# Fitting a two-helix minibinder to a DUF1579 protein

A methionine sits in a loop of our target, offering a flexible, greasy side chain between two polar neighbours. The target is a DUF1579 domain-containing protein from Rhodanobacteraceae, and its partner is a 64-residue minibinder made of two helices.

Target sequence: MFKHLPWSFAFAGMLSIAGALAAEAGPQPPPEMAALYPRVGTWKVLMRTGPSESLPKGGVDNGVMVMKKGPSGFSIVQEFTSHGTSGDVVGQSYAWWDAKAKAYKSVWCDNMQGCVDFVTVVKGNSWTVELDGESNGKKVHTTIRATMSADRNRIEEEVANAYDGGPMHVETVSYYTRIPDSGAARETHAQ

Starting binder: MSTFDYQFSLFAYNRRKNVLRGARAKLAEQRRTGEATDEEVRDTEEEIAALEKAIAKYERILAQ

Folding the sequences together gives this model.
Amino acid sequence: MFKHLPWSFAFAGMLSIAGALAAEAGPQPPPEMAALYPRVGTWKVLMRTGPSESLPKGGVDNGVMVMKKGPSGFSIVQEFTSHGTSGDVVGQSYAWWDAKAKAYKSVWCDNMQGCVDFVTVVKGNSWTVELDGESNGKKVHTTIRATMSADRNRIEEEVANAYDGGPMHVETVSYYTRIPDSGAARETHAQ
Amino acid sequence: MSTFDYQFSLFAYNRRKNVLRGARAKLAEQRRTGEATDEEVRDTEEEIAALEKAIAKYERILAQ
Repeated sequence: MFKHLPWSFAFAGMLSIAGALAAEAGPQPPPEMAALYPRVGTWKVLMRTGPSESLPKGGVDNGVMVMKKGPSGFSIVQEFTSHGTSGDVVGQSYAWWDAKAKAYKSVWCDNMQGCVDFVTVVKGNSWTVELDGESNGKKVHTTIRATMSADRNRIEEEVANAYDGGPMHVETVSYYTRIPDSGAARETHAQ
Repeated sequence: MSTFDYQFSLFAYNRRKNVLRGARAKLAEQRRTGEATDEEVRDTEEEIAALEKAIAKYERILAQ
């Protein structure tokens, strides 16, 4: 379904050198973007959808998420693919900090539904999307909750729905495992 | 119906159509080989029926 975000970093600072860093810096992204940067990388994705009346065997889908910084770090940009019982999914997204809204915003586009935008609340290593809608006269409350592991190598995400104020039911749990760099990005001499 | 509600229903609809295609292929293979038990065949038939019911529901929703 939908996911995003976040990253943070600390500058090491103590070795500041005059010269290029003292030169006029170009535009800098909002510091809140740092909460999104930990998601940068390539991830193997396992998605498990639980059985239900409308999907009796549930589902298993396997995918890859590639997340990169957008221009100058003003966004993060995702390319996503998956395959499995739900079919072949191709998706793309952008996520950024909207300083006026004081919110992380995203757009997600895929080959199953088109484009959807939403707001994400980030708290520490966790983030949540809450969406309210209506389907066939019934109110639907959807939550997407994700947590990154302390070592930043795993993300666990849950999608849950409640209908007409009823109980929340987790529909899908997704497990992201960081695929380590092949060394290509760090070993330029290996070409 | 809001744009988000339409897209949510469309995703759920398309996902279930894809699963139904797979379940129908599974049933055809079970019948072709004869290697599945009667219970396994019935289980697949029940899955297909449930998916067809859900898809019909989503078709009605999306037609609004």

Nothing here is measured: every structure and every outcome is a computed prediction.

That methionine is target Met112, and the binder's first helix meets it with Phe11 and Asn14. The same helix reaches the target strands around Val116 and Gly133 at one end, and the loops around Ser54 and Ser86 further along. The second helix lies against target Pro56 and Lys57.

Each variant carries one or more replacements in the binder and is compared with the template, meaning the best design so far.

## The Ser54 loop and the start of the first helix

Q: Does p.Ala12Gln + p.Arg16Val make this binder stickier to the target?

A: Yes, it is predicted to be stickier. Binder Ala12 has no steady partner, whereas Gln12 reaches target Ser54 and hydrogen bonds to it. Binder Val16 still touches that serine but gives up the arginine's hydrogen bonds to it and its contact with target Leu55. The binder also shifts: its Arg15 bonds to target Ser54, its Lys57 forms a salt bridge with target Glu53, and its Ala50 and Ala54 lose contacts with the loop. Neither replacement can take the credit alone, and both enter the template.

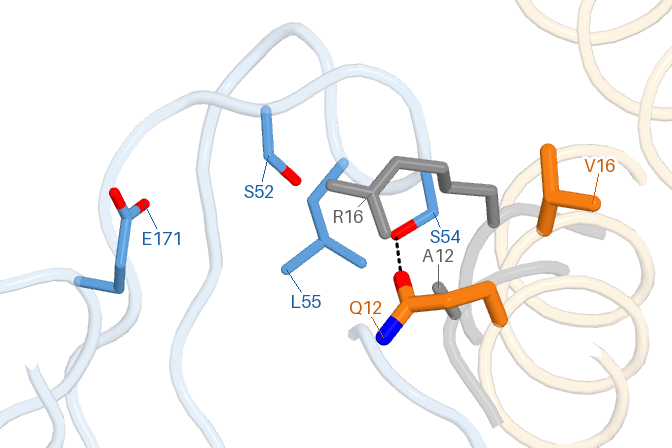
p.Ala12Gln + p.Arg16Val, with old side chains in gray, new ones in orange, and target Ser52, Ser54, Leu55 and Glu171 in blue. The close-ups each come from a single predicted structure, whose polar contacts are dashed; the description keeps to bonds found in a majority of the models.

Q: Would you expect p.Phe4Gly to loosen this binder's hold on the target?

A: No, the modelled hold is about the same. Binder Phe4 rests on target Val116 and Leu131, and glycine, with no side chain, keeps neither contact. A hydrogen bond from binder Tyr58 to target Glu53 also disappears. The contacts do not explain why these losses cost so little. The template keeps Phe4.

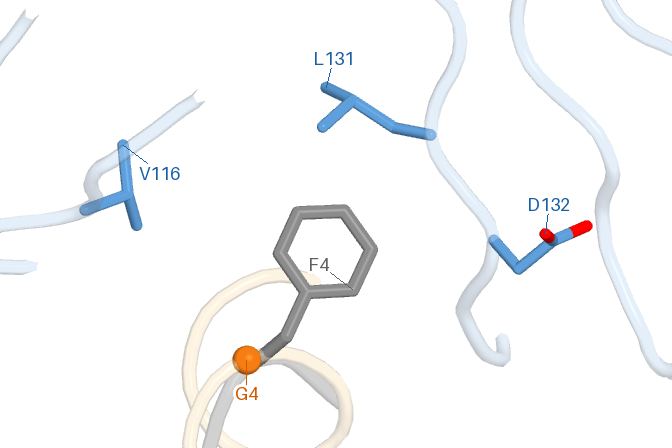
p.Phe4Gly beside target Val116, Leu131 and Asp132.

Q: Does p.Gln12Lys reduce binding to the target?

A: No, predicted binding holds. Binder Lys12 still lies against target Ser54 but exchanges the glutamine's hydrogen bond for a salt bridge with target Glu171, which now pairs with binder Arg15 too. The new charge pairs may simply offset the lost bond. Gln12 stays in the template.

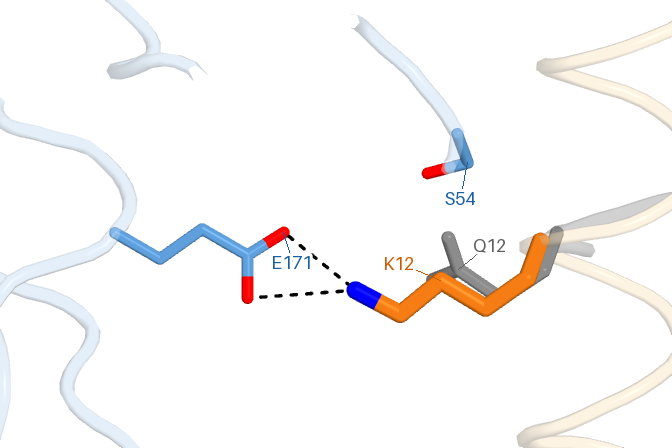
p.Gln12Lys with target Ser54 and Glu171.

Q: Does p.Arg15Asn + p.Val16His make this binder stickier to the target?

A: No, it is predicted to be far less sticky. In the template, binder Arg15 hydrogen bonds to target Ser54 and lies against target Leu55 and Ser86, while binder Val16 touches the same Ser54. The variant cannot be placed on the target with confidence, so there are no new contacts to read. Shorter reach at position 15 and extra bulk at 16 could both contribute. Neither replacement is kept.

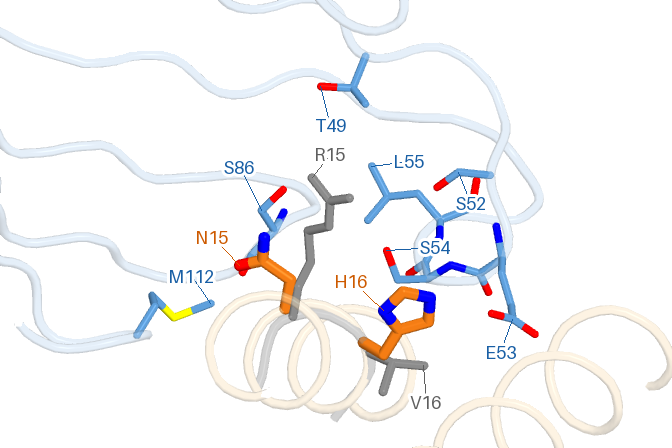
p.Arg15Asn + p.Val16His overlaid on the template's pose, near target Ser52, Ser54, Leu55 and Ser86.

Q: Would you expect p.Phe4Tyr to loosen this binder's hold on the target?

A: No, it tightens the predicted hold. The ring keeps its contact with target Leu131, leaves Val116 and settles against Asp132 and Gly133, while its new hydroxyl hydrogen bonds to target Thr142. Nearby, binder Phe8 gains contact with target Val140, and binder Ser9 bonds to target Ser135. A ring with a polar tip plausibly seats this end of the helix better on a partly polar surface. Tyr4 joins the template.

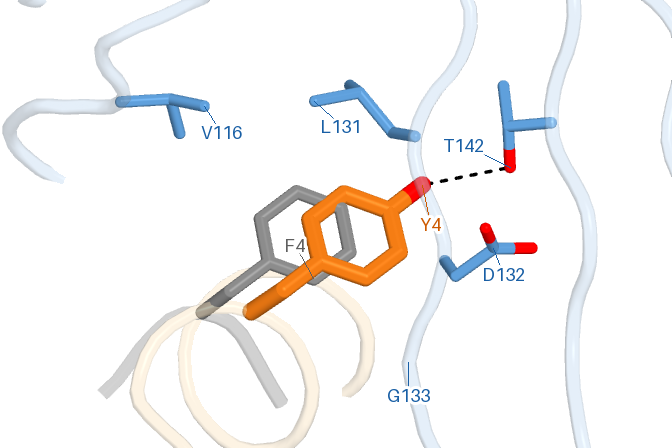
p.Phe4Tyr among target Val116, Leu131, Asp132, Gly133 and Thr142.

## The first helix along the Ser54, Ser86 and Met112 loops

Q: Does p.Arg15Ala + p.Val19Ala reduce binding to the target?

A: Yes, predicted binding falls sharply. Binder Ala15 still touches target Ser86 but loses the arginine's bond to target Ser54 and its contact with Leu55. Binder Val19 also rests on that leucine, whereas Ala19 only grazes it and target Thr85. The hydrogen bonds from binder Ser9 and Gln12 go too, and new contacts at binder Gln7 and Phe11 do not compensate. Two methyl groups probably leave target Leu55 poorly covered, though the pair cannot tell us which loss matters more. The template is unchanged.

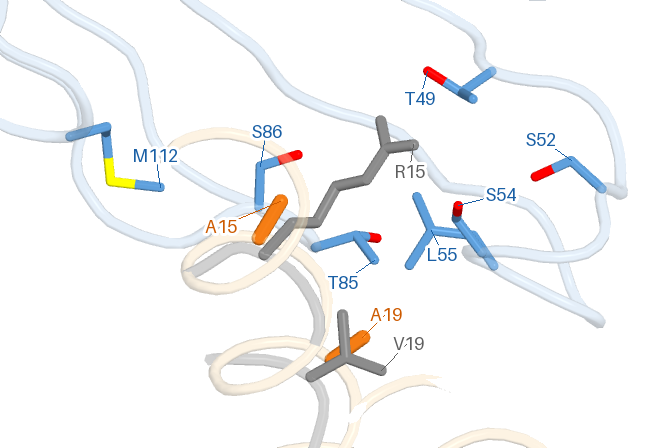
p.Arg15Ala + p.Val19Ala facing target Ser54, Leu55, Thr85 and Ser86.

Q: Does p.Asn14Arg make this binder stickier to the target?

A: No, it is computed to be less sticky. Binder Asn14 lies against target Met112 and hydrogen bonds to its backbone. Arginine still touches the methionine but bonds to the backbone of target Asn111 instead. The short amide seems better matched to this spot, perhaps because a long, flexible side chain gives up more freedom to make a similar bond. Asn14 stays.

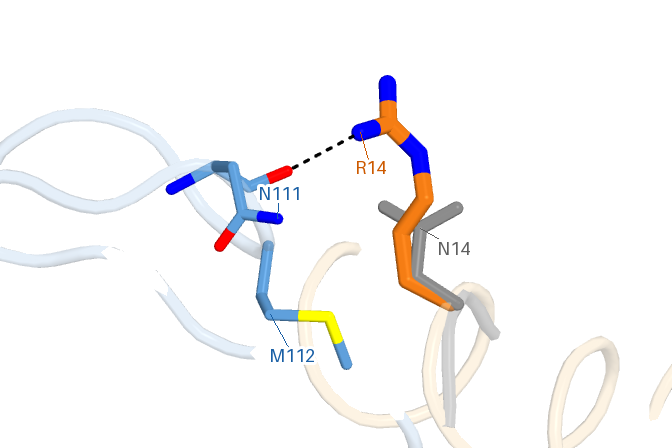
p.Asn14Arg next to target Asn111 and Met112.

Q: Would you expect p.Val16Ala to loosen this binder's hold on the target?

A: No, the modelled hold tightens. Both side chains touch target Ser54, so the differences lie elsewhere. Binder Arg15 gains a hydrogen bond to target Ser52, binder Gln7 meets target Gln113, and binder Tyr4 moves its packing from target Gly133 to Thr142. Alanine suits a helix better than branched valine does, and its small size may let the neighbours settle against the loop. Ala16 is carried forward.

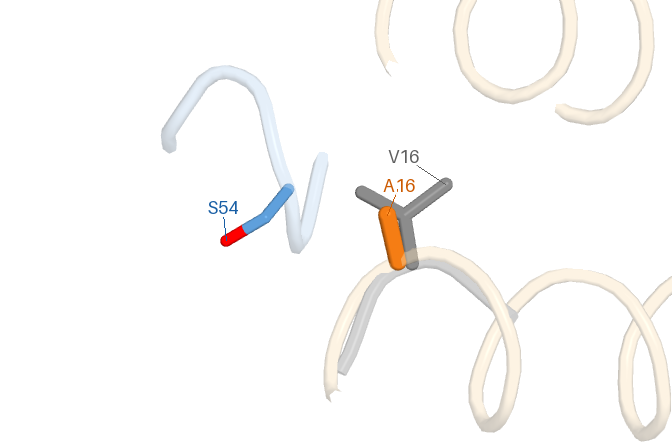
p.Val16Ala beside target Ser54.

Q: Does p.Gln7Thr + p.Arg60Ser reduce binding to the target?

A: No, binding is predicted to hold. Binder Thr7 keeps the glutamine's contact with target Gln113 but not the one with Val116. Position 60, on the binder's second helix, has no steady partner as either arginine or serine, and binder Tyr58 gains contact with target Glu53. These modest changes appear to balance, and neither replacement is adopted.

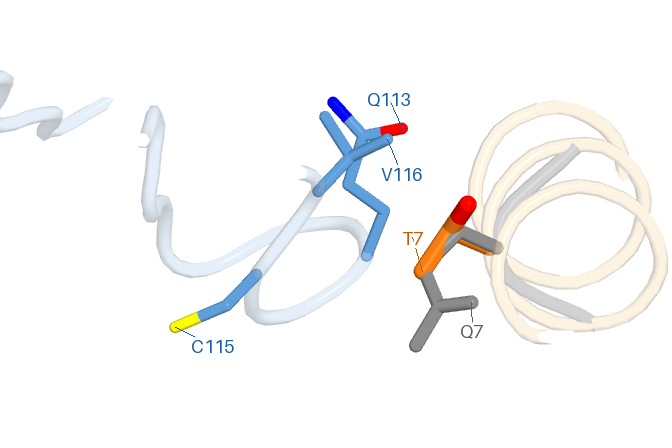
p.Gln7Thr with target Gln113, Cys115 and Val116.

Q: Does p.Arg15Asn alone make this binder stickier to the target?

A: No, it is predicted to be less sticky. In this template, binder Arg15 hydrogen bonds to target Ser52 and Ser54, rests on Leu55 and Ser86, and forms a salt bridge with Glu171. Asparagine touches target Ser54 and bonds to Ser86, but it is short and uncharged. This single replacement suggests that arginine's reach and positive tip are what tie these separate parts of the target together. Arg15 remains.

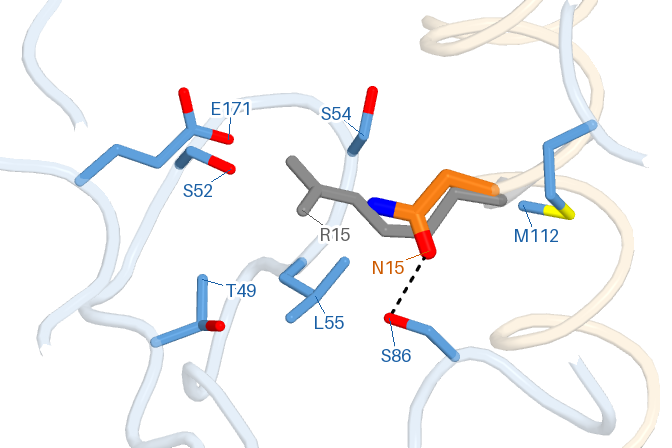
p.Arg15Asn among target Ser52, Ser54, Leu55, Ser86 and Glu171.

## The strand around Glu134

Q: Would you expect p.Asp5Glu + p.Phe8Asp to loosen this binder's hold on the target?

A: No, it tightens the computed hold. Binder Phe8 lies against target Ser135, Val140 and Tyr163, and Asp8 trades all that for a hydrogen bond to Ser135. Binder Glu5 stays against target Glu134, still close to a like charge, but loses the aspartate's bond to that residue's backbone and its contact with target Gly133. Binder Tyr4 shifts off target Leu131 and Thr142 onto Gly133 and Glu134.

A small polar group may suit the serine better than a ring does, but the contacts do not fully explain the gain, and neither replacement is tested alone. Both enter the template.

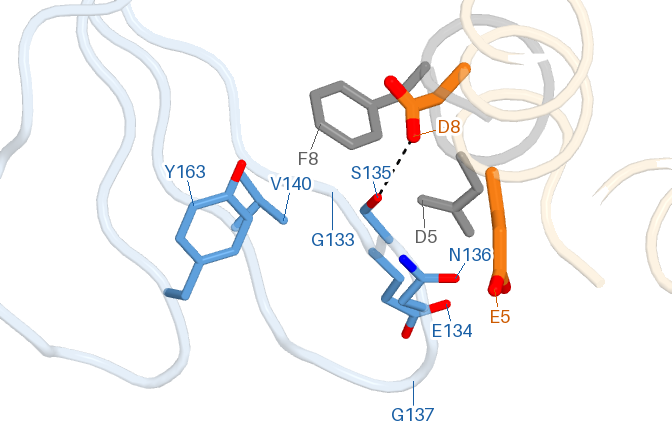
p.Asp5Glu + p.Phe8Asp near target Gly133, Glu134, Ser135, Val140 and Tyr163.

Q: Does p.Tyr4Phe reduce binding to the target?

A: No, modelled binding holds. Phenylalanine keeps the tyrosine's contacts with target Gly133 and Glu134 and adds Leu131 and Val140. In this template binder Tyr4 no longer bonds to target Thr142, which may be why a hydroxyl that helped earlier is now dispensable. The template retains Tyr4.

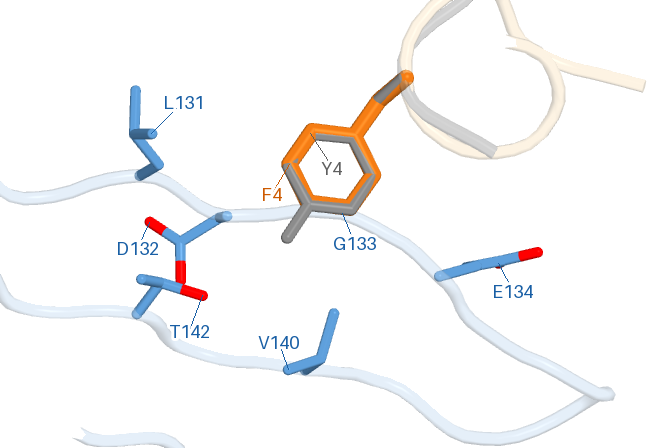
p.Tyr4Phe with target Leu131, Gly133, Glu134, Val140 and Thr142.

## The loop from Glu53 to Lys57

Q: Does p.Ala54His make this binder stickier to the target?

A: No, the prediction is a less sticky binder. Position 54, on the binder's second helix, touches target Glu53 with either side chain, so the contacts offer no clear reason. The larger ring may be awkward to fit against the loop while earning no new bond. Binder Ala54 stays.

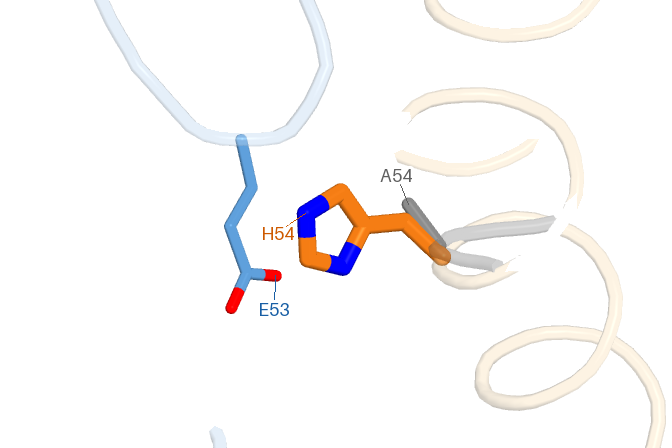
p.Ala54His beside target Glu53.

Q: Would you expect p.Gln12His to loosen this binder's hold on the target?

A: No, the predicted hold is essentially unchanged. Like the glutamine, binder His12 lies against target Ser54 and hydrogen bonds to it. A ring nitrogen can apparently stand in for the amide here. With nothing gained, the template keeps Gln12.

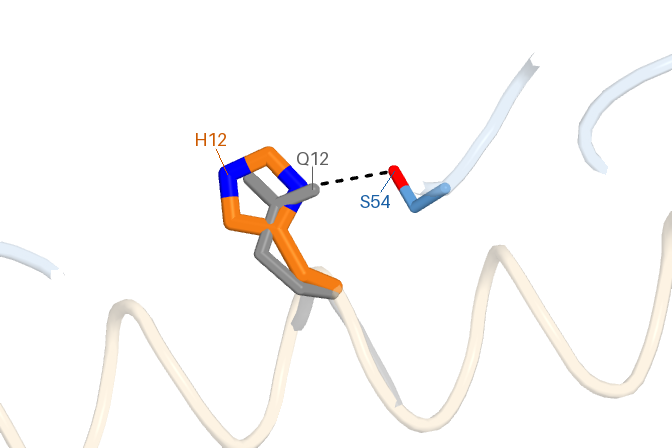
p.Gln12His next to target Ser54.

Q: Does p.Glu47Asp reduce binding to the target?

A: No, computed binding holds. Binder Glu47 rests on target Pro56 and Lys57. The shorter aspartate loses the proline but forms a salt bridge with the lysine, while binder Gln12 loses its packing against target Ser54. The charge pair seems to make up for the lost packing, and Glu47 stays.

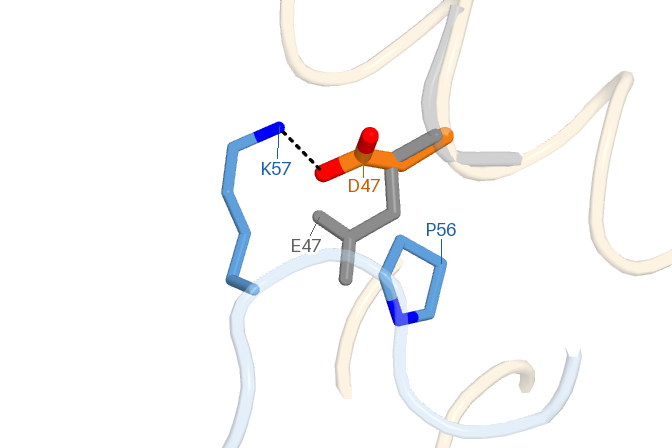
p.Glu47Asp with target Pro56 and Lys57.

## The whole interface

The best design differs from the start by p.Phe4Tyr + p.Asp5Glu + p.Phe8Asp + p.Ala12Gln + p.Arg16Ala. It is predicted to bind far better, and its interface is modelled with confidence.

Final binder: MSTYEYQDSLFQYNRAKNVLRGARAKLAEQRRTGEATDEEVRDTEEEIAALEKAIAKYERILAQ

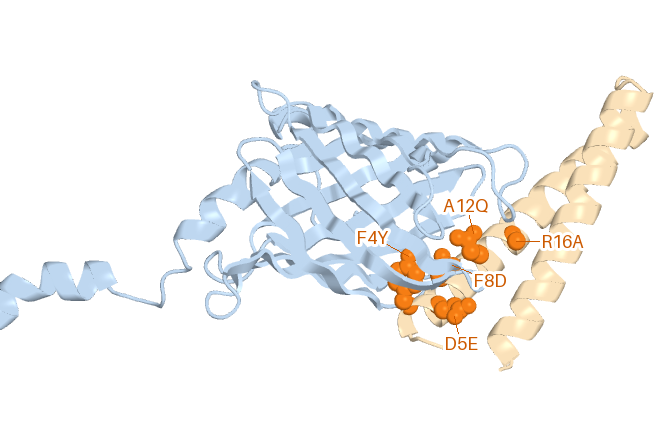
The final complex, with the target in pale blue, the binder in pale orange and side chains that differ from the start as orange spheres.

What does this target want from a binder? The predictions favor an interface carried by the middle of the first helix. Binder Arg15 supplies a long, positive side chain that links target Ser52, Ser54, Leu55, Ser86 and Glu171, and binder Asn14 offers a short amide to the backbone of target Met112. Beside them, the predictions favor alanine over valine at binder position 16, and accept glutamine, histidine or lysine as the polar side chain at 12.

Near the start of that helix, they favor Glu5 and Asp8 as a pair, and tyrosine at position 4 has an edge when its hydroxyl reaches target Thr142. On the second helix, either acidic side chain serves at position 47, opposite target Lys57.

The predictions argue against shortening binder Arg15, with the largest losses in variants that also trim Val19 or put histidine at 16. They also disfavor arginine in place of binder Asn14 and histidine in place of binder Ala54.